Engineer: Which surface of the target, a putative TfoX N family protein from Pseudomonadota, does this 65-residue minibinder cover?

The target sequence is MSKGEKRLRDLKGFGPKSEEILATVGIHSVDDFMLADSYELYAKLKAKVKGTGLNSIYSIIGAKENIDWREVAKQRKTEVLMRLDEMGLAPK

The starting binder is SKQEEIESLKLQLVQLKRHFRRLEREYKEAKKSSKAEAKRLERRMDFVIGIMKEVKKELKRVIAQ

Predicted complex (target, then binder):
Amino acid sequence: MSKGEKRLRDLKGFGPKSEEILATVGIHSVDDFMLADSYELYAKLKAKVKGTGLNSIYSIIGAKENIDWREVAKQRKTEVLMRLDEMGLAPK
Amino acid sequence: SKQEEIESLKLQLVQLKRHFRRLEREYKEAKKSSKAEAKRLERRMDFVIGIMKEVKKELKRVIAQ
Repeated sequence: MSKGEKRLRDLKGFGPKSEEILATVGIHSVDDFMLADSYELYAKLKAKVKGTGLNSIYSIIGAKENIDWREVAKQRKTEVLMRLDEMGLAPK
Repeated sequence: SKQEEIESLKLQLVQLKRHFRRLEREYKEAKKSSKAEAKRLERRMDFVIGIMKEVKKELKRVIAQ
């Protein structure tokens, strides 16, 4: 679908700042973003971008699923935290 | 619904307990060979305990609504 191309900043919970941040890790389009694994993308952001924290992974998931990140946090926090622990990326 | 929230939180505790038991098994093995790895696993076990405490707190809150 090429009509009305959506930009990263147009995704739920994203804006121009989100678009800038994603560019620093090589994500330049909605298609690239949707293809990237959420947790692998989070790992890249955590390594490269100061201030990356739990809200970032909730926001990535929310943008992919068109869900407010606060709702993602409410419903999936345990799943996210267990997965981050398995990856060695748990917050501390 | 309230009942759906309660069931979801209970399921989360089941999943957390299962994850914790996996960490315990790894910890017991690590104690045999690597003090550093055992220490890392202890910290991860404490992290999971913290999550369980938060889920139990939320479960109590939802039941009391």

Analyst: It covers a helical stretch near the end of the target sequence, made of Thr78, Leu81, Met82, Asp85 and Glu86, along with the loop residues Ala90 and Pro91. All structures and binding changes here are computed, not measured.

From the binder's first helix, Gln12 hydrogen-bonds to target Thr78, Gln15 rests against Met82, and Leu16 touches both. Binder His19 lies against target Met82 and Glu86 and hydrogen-bonds to Asp85, while binder Arg22 forms a salt bridge with Glu86. From the second helix, Arg44 pairs with target Asp85, Phe47 spreads across Leu81, Asp85, Ala90 and Pro91, and Ile51 meets Leu81. Each trial is compared with the best design so far, called the template.

Engineer: How does asparagine in place of Arg18 rate as a modification to the binder?

Analyst: Neutral for binding, by prediction. Neither side chain at this first-helix position keeps a contact with the target, so the positive charge seems dispensable. The template keeps arginine.

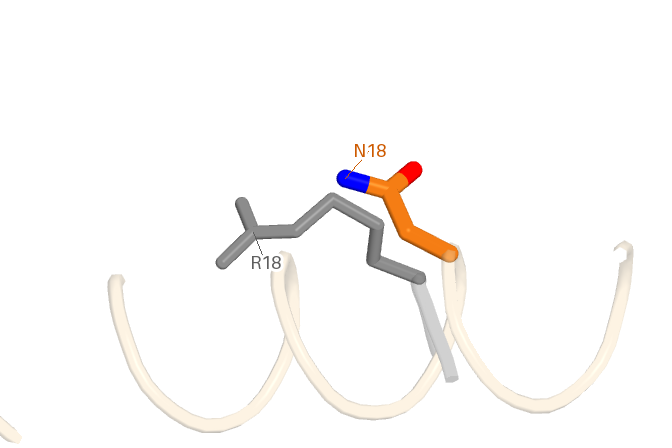
Asparagine in place of binder Arg18, with the old side chain gray and the new one orange; target residues, blue in these close-ups, are too distant to appear. Only one of the repeated predictions is pictured each time, with dashes for its possible hydrogen bonds; the discussion ignores those that don't recur across predictions.

Engineer: What consequence does proline in place of Arg44 have?

Analyst: Predicted binding becomes far weaker, and the substitution is dropped. The arginine lies against target Asp85 and forms a salt bridge with it, whereas the variant cannot be placed reliably on the target. Proline removes the charge and lacks the backbone hydrogen-bond donor that a helix relies on, so either loss could be responsible.

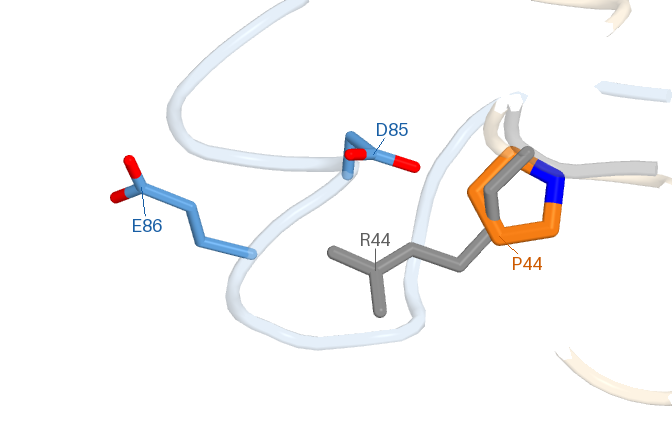
Proline in place of binder Arg44, overlaid on the template's pose beside target Asp85 and Glu86.

Engineer: What happens with lysine in place of Arg44 and valine in place of Ile51?

Analyst: Binding is predicted to go down sharply, so the template stands. In the template these second-helix residues meet target Asp85 and Leu81 respectively, but the variant has no dependable bound arrangement. Lysine keeps the charge without arginine's broad hydrogen-bonding group, and valine is a carbon smaller than isoleucine. This trial alone cannot say which matters.

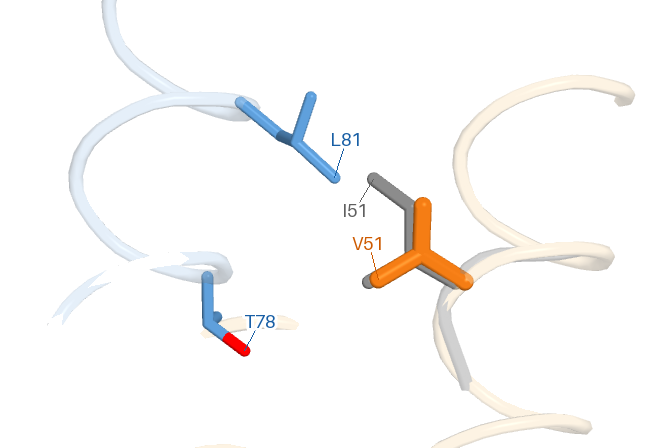
Valine in place of binder Ile51, overlaid on the template's pose near target Thr78 and Leu81.

Engineer: Is the binder worse than the template with lysine in place of Glu5 and tyrosine in place of Phe47?

Analyst: Yes, it is predicted to bind worse, and neither is kept. Glu5, on the first helix, only grazes target Lys74, and the new lysine has no lasting contact. Tyrosine retains the phenylalanine's partners and adds a hydrogen bond to the backbone of target Leu81. Burying a hydroxyl may cost more than that bond returns, or the charge reversal near Lys74 may be unfavorable; the two effects are not separated.

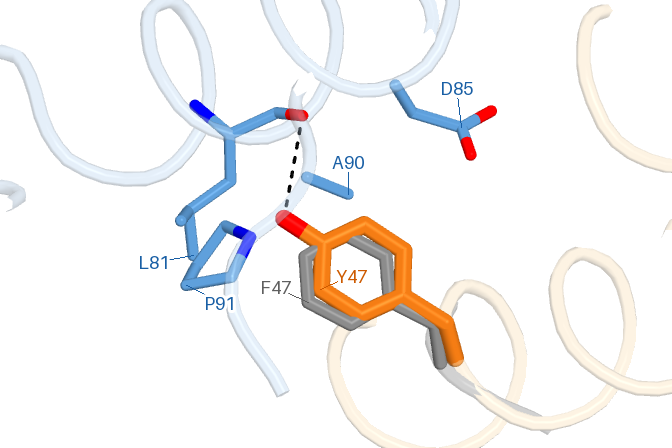
Tyrosine in place of binder Phe47, with target Leu81, Asp85, Ala90 and Pro91.

Engineer: Would serine in place of Phe47 be a gain or a loss?

Analyst: A large predicted loss, so phenylalanine stays. Its ring spans the target's helix at Leu81 and Asp85 and its loop at Ala90 and Pro91. With serine, the binder's placement becomes uncertain, probably because a small polar side chain cannot cover that largely nonpolar patch.

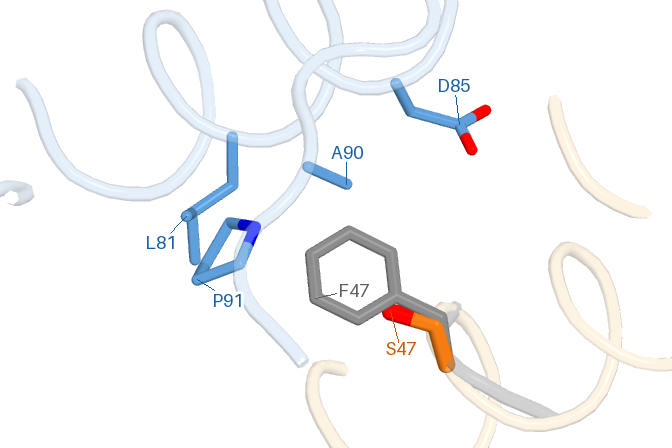
Serine in place of binder Phe47, overlaid on the template's pose with target Leu81, Asp85, Ala90 and Pro91.

Engineer: How does valine in place of Ile51 rate by itself?

Analyst: Beneficial, according to the prediction, and this variant becomes the template. Valine sits against target Leu81 as isoleucine does, while binder His19 loses its contact with target Met82. The smaller side chain may fit more comfortably, though the contacts do not explain the gain. The result also points to lysine at position 44, alone or in combination, as the trouble in the earlier pair.

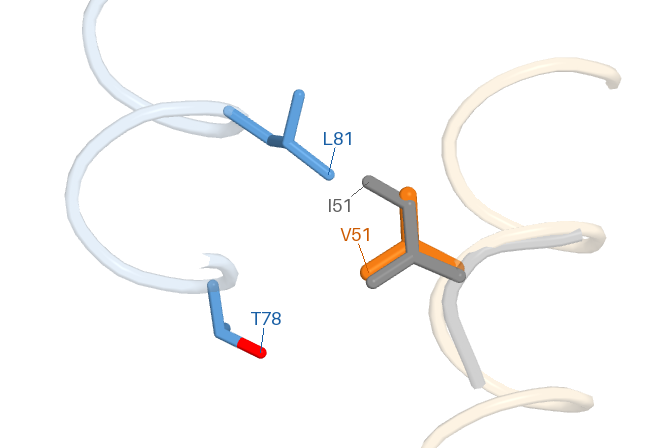
Valine in place of binder Ile51, with target Thr78 and Leu81.

Engineer: What does glutamine in place of Arg22 do to binding?

Analyst: Very little; predicted binding is about unchanged, and arginine remains. The salt bridge from the first helix to target Glu86 disappears, and glutamine makes no stable contact instead. That pair apparently contributes little, as is common for salt bridges that compete with water.

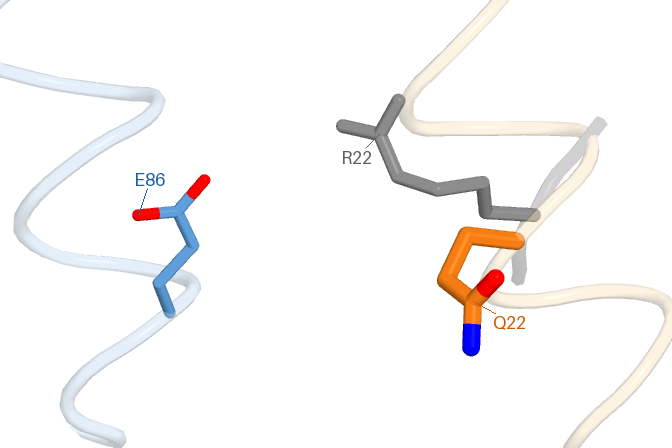
Glutamine in place of binder Arg22, with target Glu86.

Engineer: What happens in the variant with tyrosine in place of Met52 and arginine in place of Lys60?

Analyst: Predicted binding goes up, and both substitutions enter the template. Neither second-helix position holds a target contact before or after, but binder His19 regains its packing against target Met82. An indirect adjustment of the helices is plausible, although neither substitution can be credited individually.

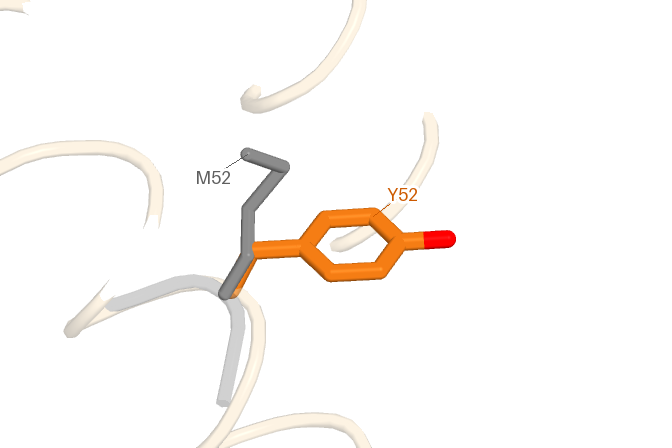
Tyrosine in place of binder Met52, with no target residue near enough to show.

Engineer: Is it a worse binder with valine in place of Leu23?

Analyst: No, it is predicted to bind better, and Val23 is carried forward. Both side chains merely brush target Asp85 from the first helix. A shorter one might let the neighboring binder residues settle around that aspartate, but the contacts show no clear cause.

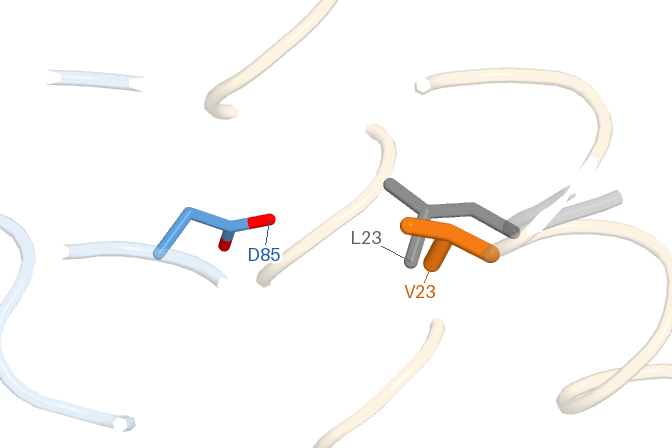
Valine in place of binder Leu23, with target Asp85.

Engineer: Would arginine in place of Lys17, together with alanine in place of Lys39, be a gain or a loss?

Analyst: Neither one, as modelled, so the template is unchanged. Position 17 on the first helix and position 39 on the second have no persistent target partner in either version, which fits the lack of effect.

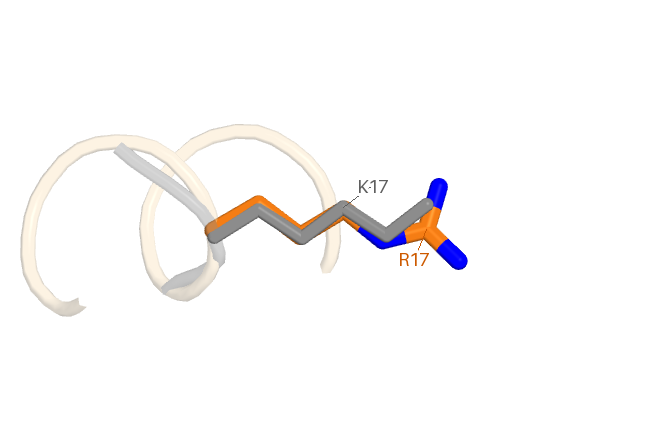
Arginine in place of binder Lys17, with no target residue close enough to draw.

Engineer: How does arginine in place of Lys17 rate alone?

Analyst: Neutral in the prediction, and it is not adopted. One positive side chain replaces another without engaging the target. This suggests that the preceding pair does not hide two opposing effects.

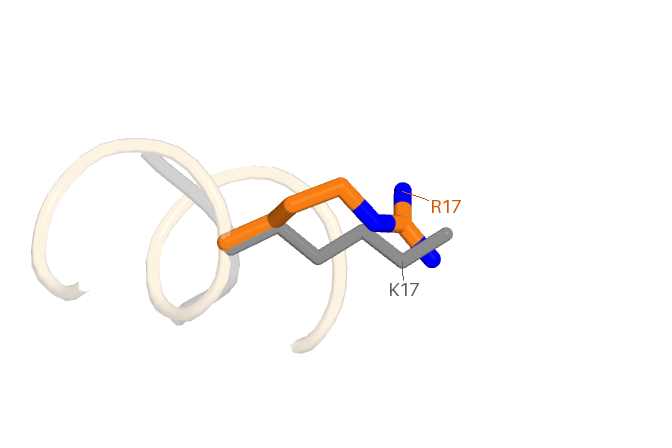
Arginine in place of binder Lys17, with no target residue in range.

Engineer: What follows from alanine in place of Glu4 and threonine in place of Ser33?

Analyst: Computed binding is essentially unchanged, and neither is retained. Position 4 lies early in the first helix and position 33 in the binder's loop. Old and new residues alike make no sustained contact with the target.

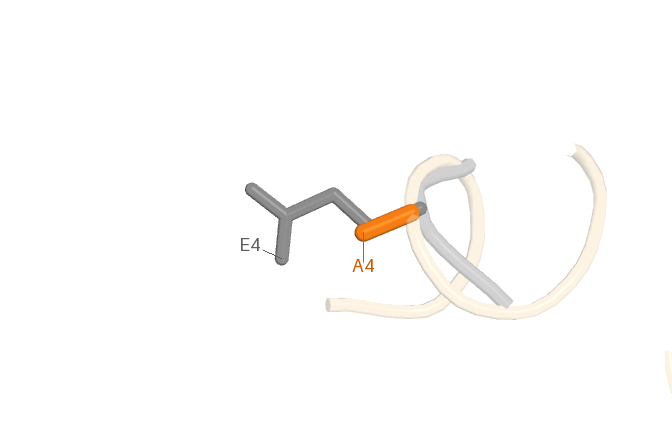
Alanine in place of binder Glu4, with no target residue nearby to show.

Engineer: What happens to binding with leucine in place of Lys31?

Analyst: It is predicted to fall steeply, so lysine stays. Lys31, late in the first helix, has no regular target partner, yet the variant lacks a trustworthy docked position. The contacts do not explain this. A new hydrophobic side chain near the loop might alter how the helices fold together, but that is conjecture.

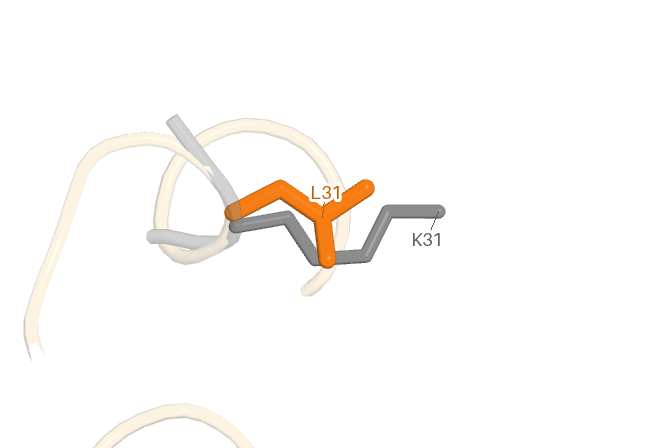
Leucine in place of binder Lys31, with no target residue close enough to appear.

Engineer: Is the binder worse with glutamine in place of both His19 and Arg43?

Analyst: Yes, it is predicted to bind far worse, and the template stands. Gln19 keeps the hydrogen bond to target Asp85 and the contact with Met82, but loses histidine's packing against Glu86. Binder Arg44 also stops packing against Asp85, while its second-helix neighbor at position 43 has no firm target contact either way. The histidine ring may help organize this acidic patch, though a contribution from Arg43 cannot be excluded.

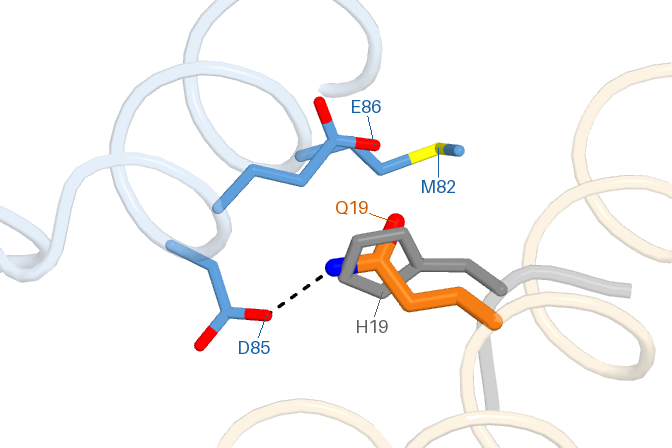
Glutamine in place of binder His19, with target Met82, Asp85 and Glu86.

Engineer: Would threonine in place of Gln12 and asparagine in place of Arg44 be a gain or a loss?

Analyst: A large loss in predicted binding, so both are discarded. The template's Gln12 touches and hydrogen-bonds to target Thr78, and its Arg44 pairs with Asp85; the variant has no reliable placement. Both replacements are shorter, and asparagine is uncharged. The result agrees with the other trials that remove Arg44, but the share due to position 12 is unknown.

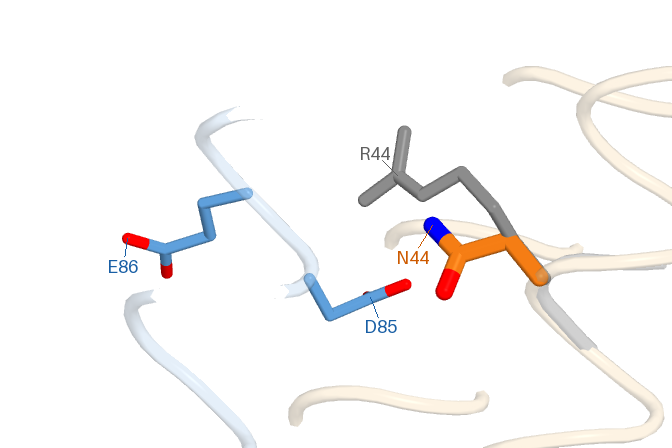
Asparagine in place of binder Arg44, overlaid on the template's pose beside target Asp85 and Glu86.

Engineer: How does leucine in place of Val48 rate?

Analyst: It is expected to be neutral, and valine is kept. From the second helix, valine only skims target Asp85, whereas the longer leucine packs against it. Extra hydrocarbon beside a charged residue seems to bring no net benefit.

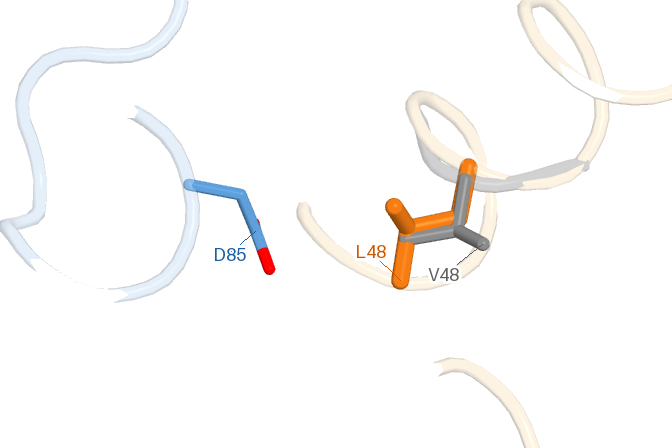
Leucine in place of binder Val48, with target Asp85.

Engineer: What consequence does glutamate in place of Lys56 have?

Analyst: None to speak of in predicted binding, so the template stays. The charge reverses at a second-helix position where neither residue holds on to the target, which may be why it is tolerated.

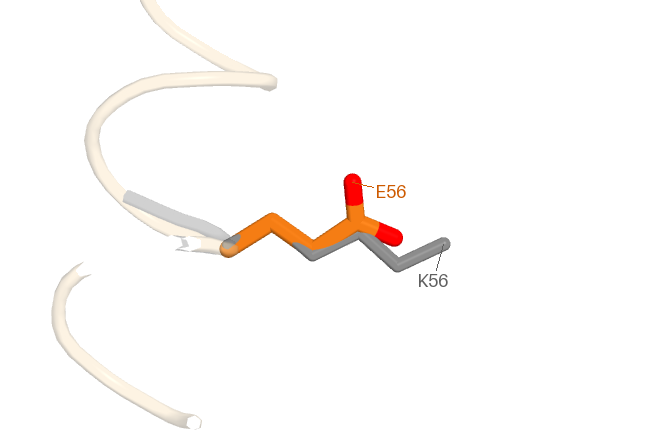
Glutamate in place of binder Lys56, with no target residue near enough to draw.

Engineer: Which design comes out best overall?

Analyst: The one with valine in place of Leu23, valine in place of Ile51, tyrosine in place of Met52 and arginine in place of Lys60. It is predicted to bind far better than the start, and its interface is modelled with confidence, even though the same binder positions meet the same target residues.

Its sequence is SKQEEIESLKLQLVQLKRHFRRVEREYKEAKKSSKAEAKRLERRMDFVIGVYKEVKKELRRVIAQ

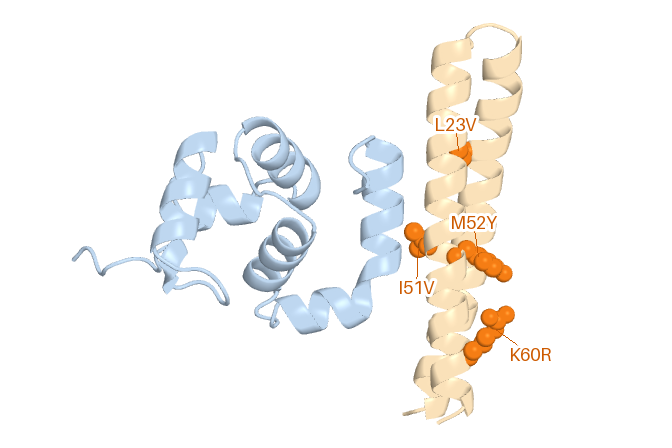
The whole final complex, with the target pale blue, the binder pale orange and the side chains that differ from the start as orange spheres.

Engineer: What does this target want from a binder?

Analyst: The predictions favor phenylalanine at binder position 47, covering the patch from target Leu81 to Pro91, with a compact valine at 51 beside Leu81. Around target Asp85 they favor arginine at 44, histidine at 19 and valine at 23, although the evidence for histidine comes from a paired substitution. Binder Gln12, Gln15 and Leu16 supply a hydrogen bond and packing over target Thr78 and Met82, but none is varied alone. The salt bridge to target Glu86 appears optional, while binder Tyr52 and Arg60 are favored as a pair without any steady target contact.

The predictions argue against replacing Arg44, apparently even with lysine, against serine at 47, and against leucine at 31 despite its lack of an interface role in the template. More tentatively, they discourage tyrosine at 47 and glutamine at 19. On this surface, they favor keeping the main contacts and trimming nearby hydrophobic side chains at 23 and 51 over simply adding contacts.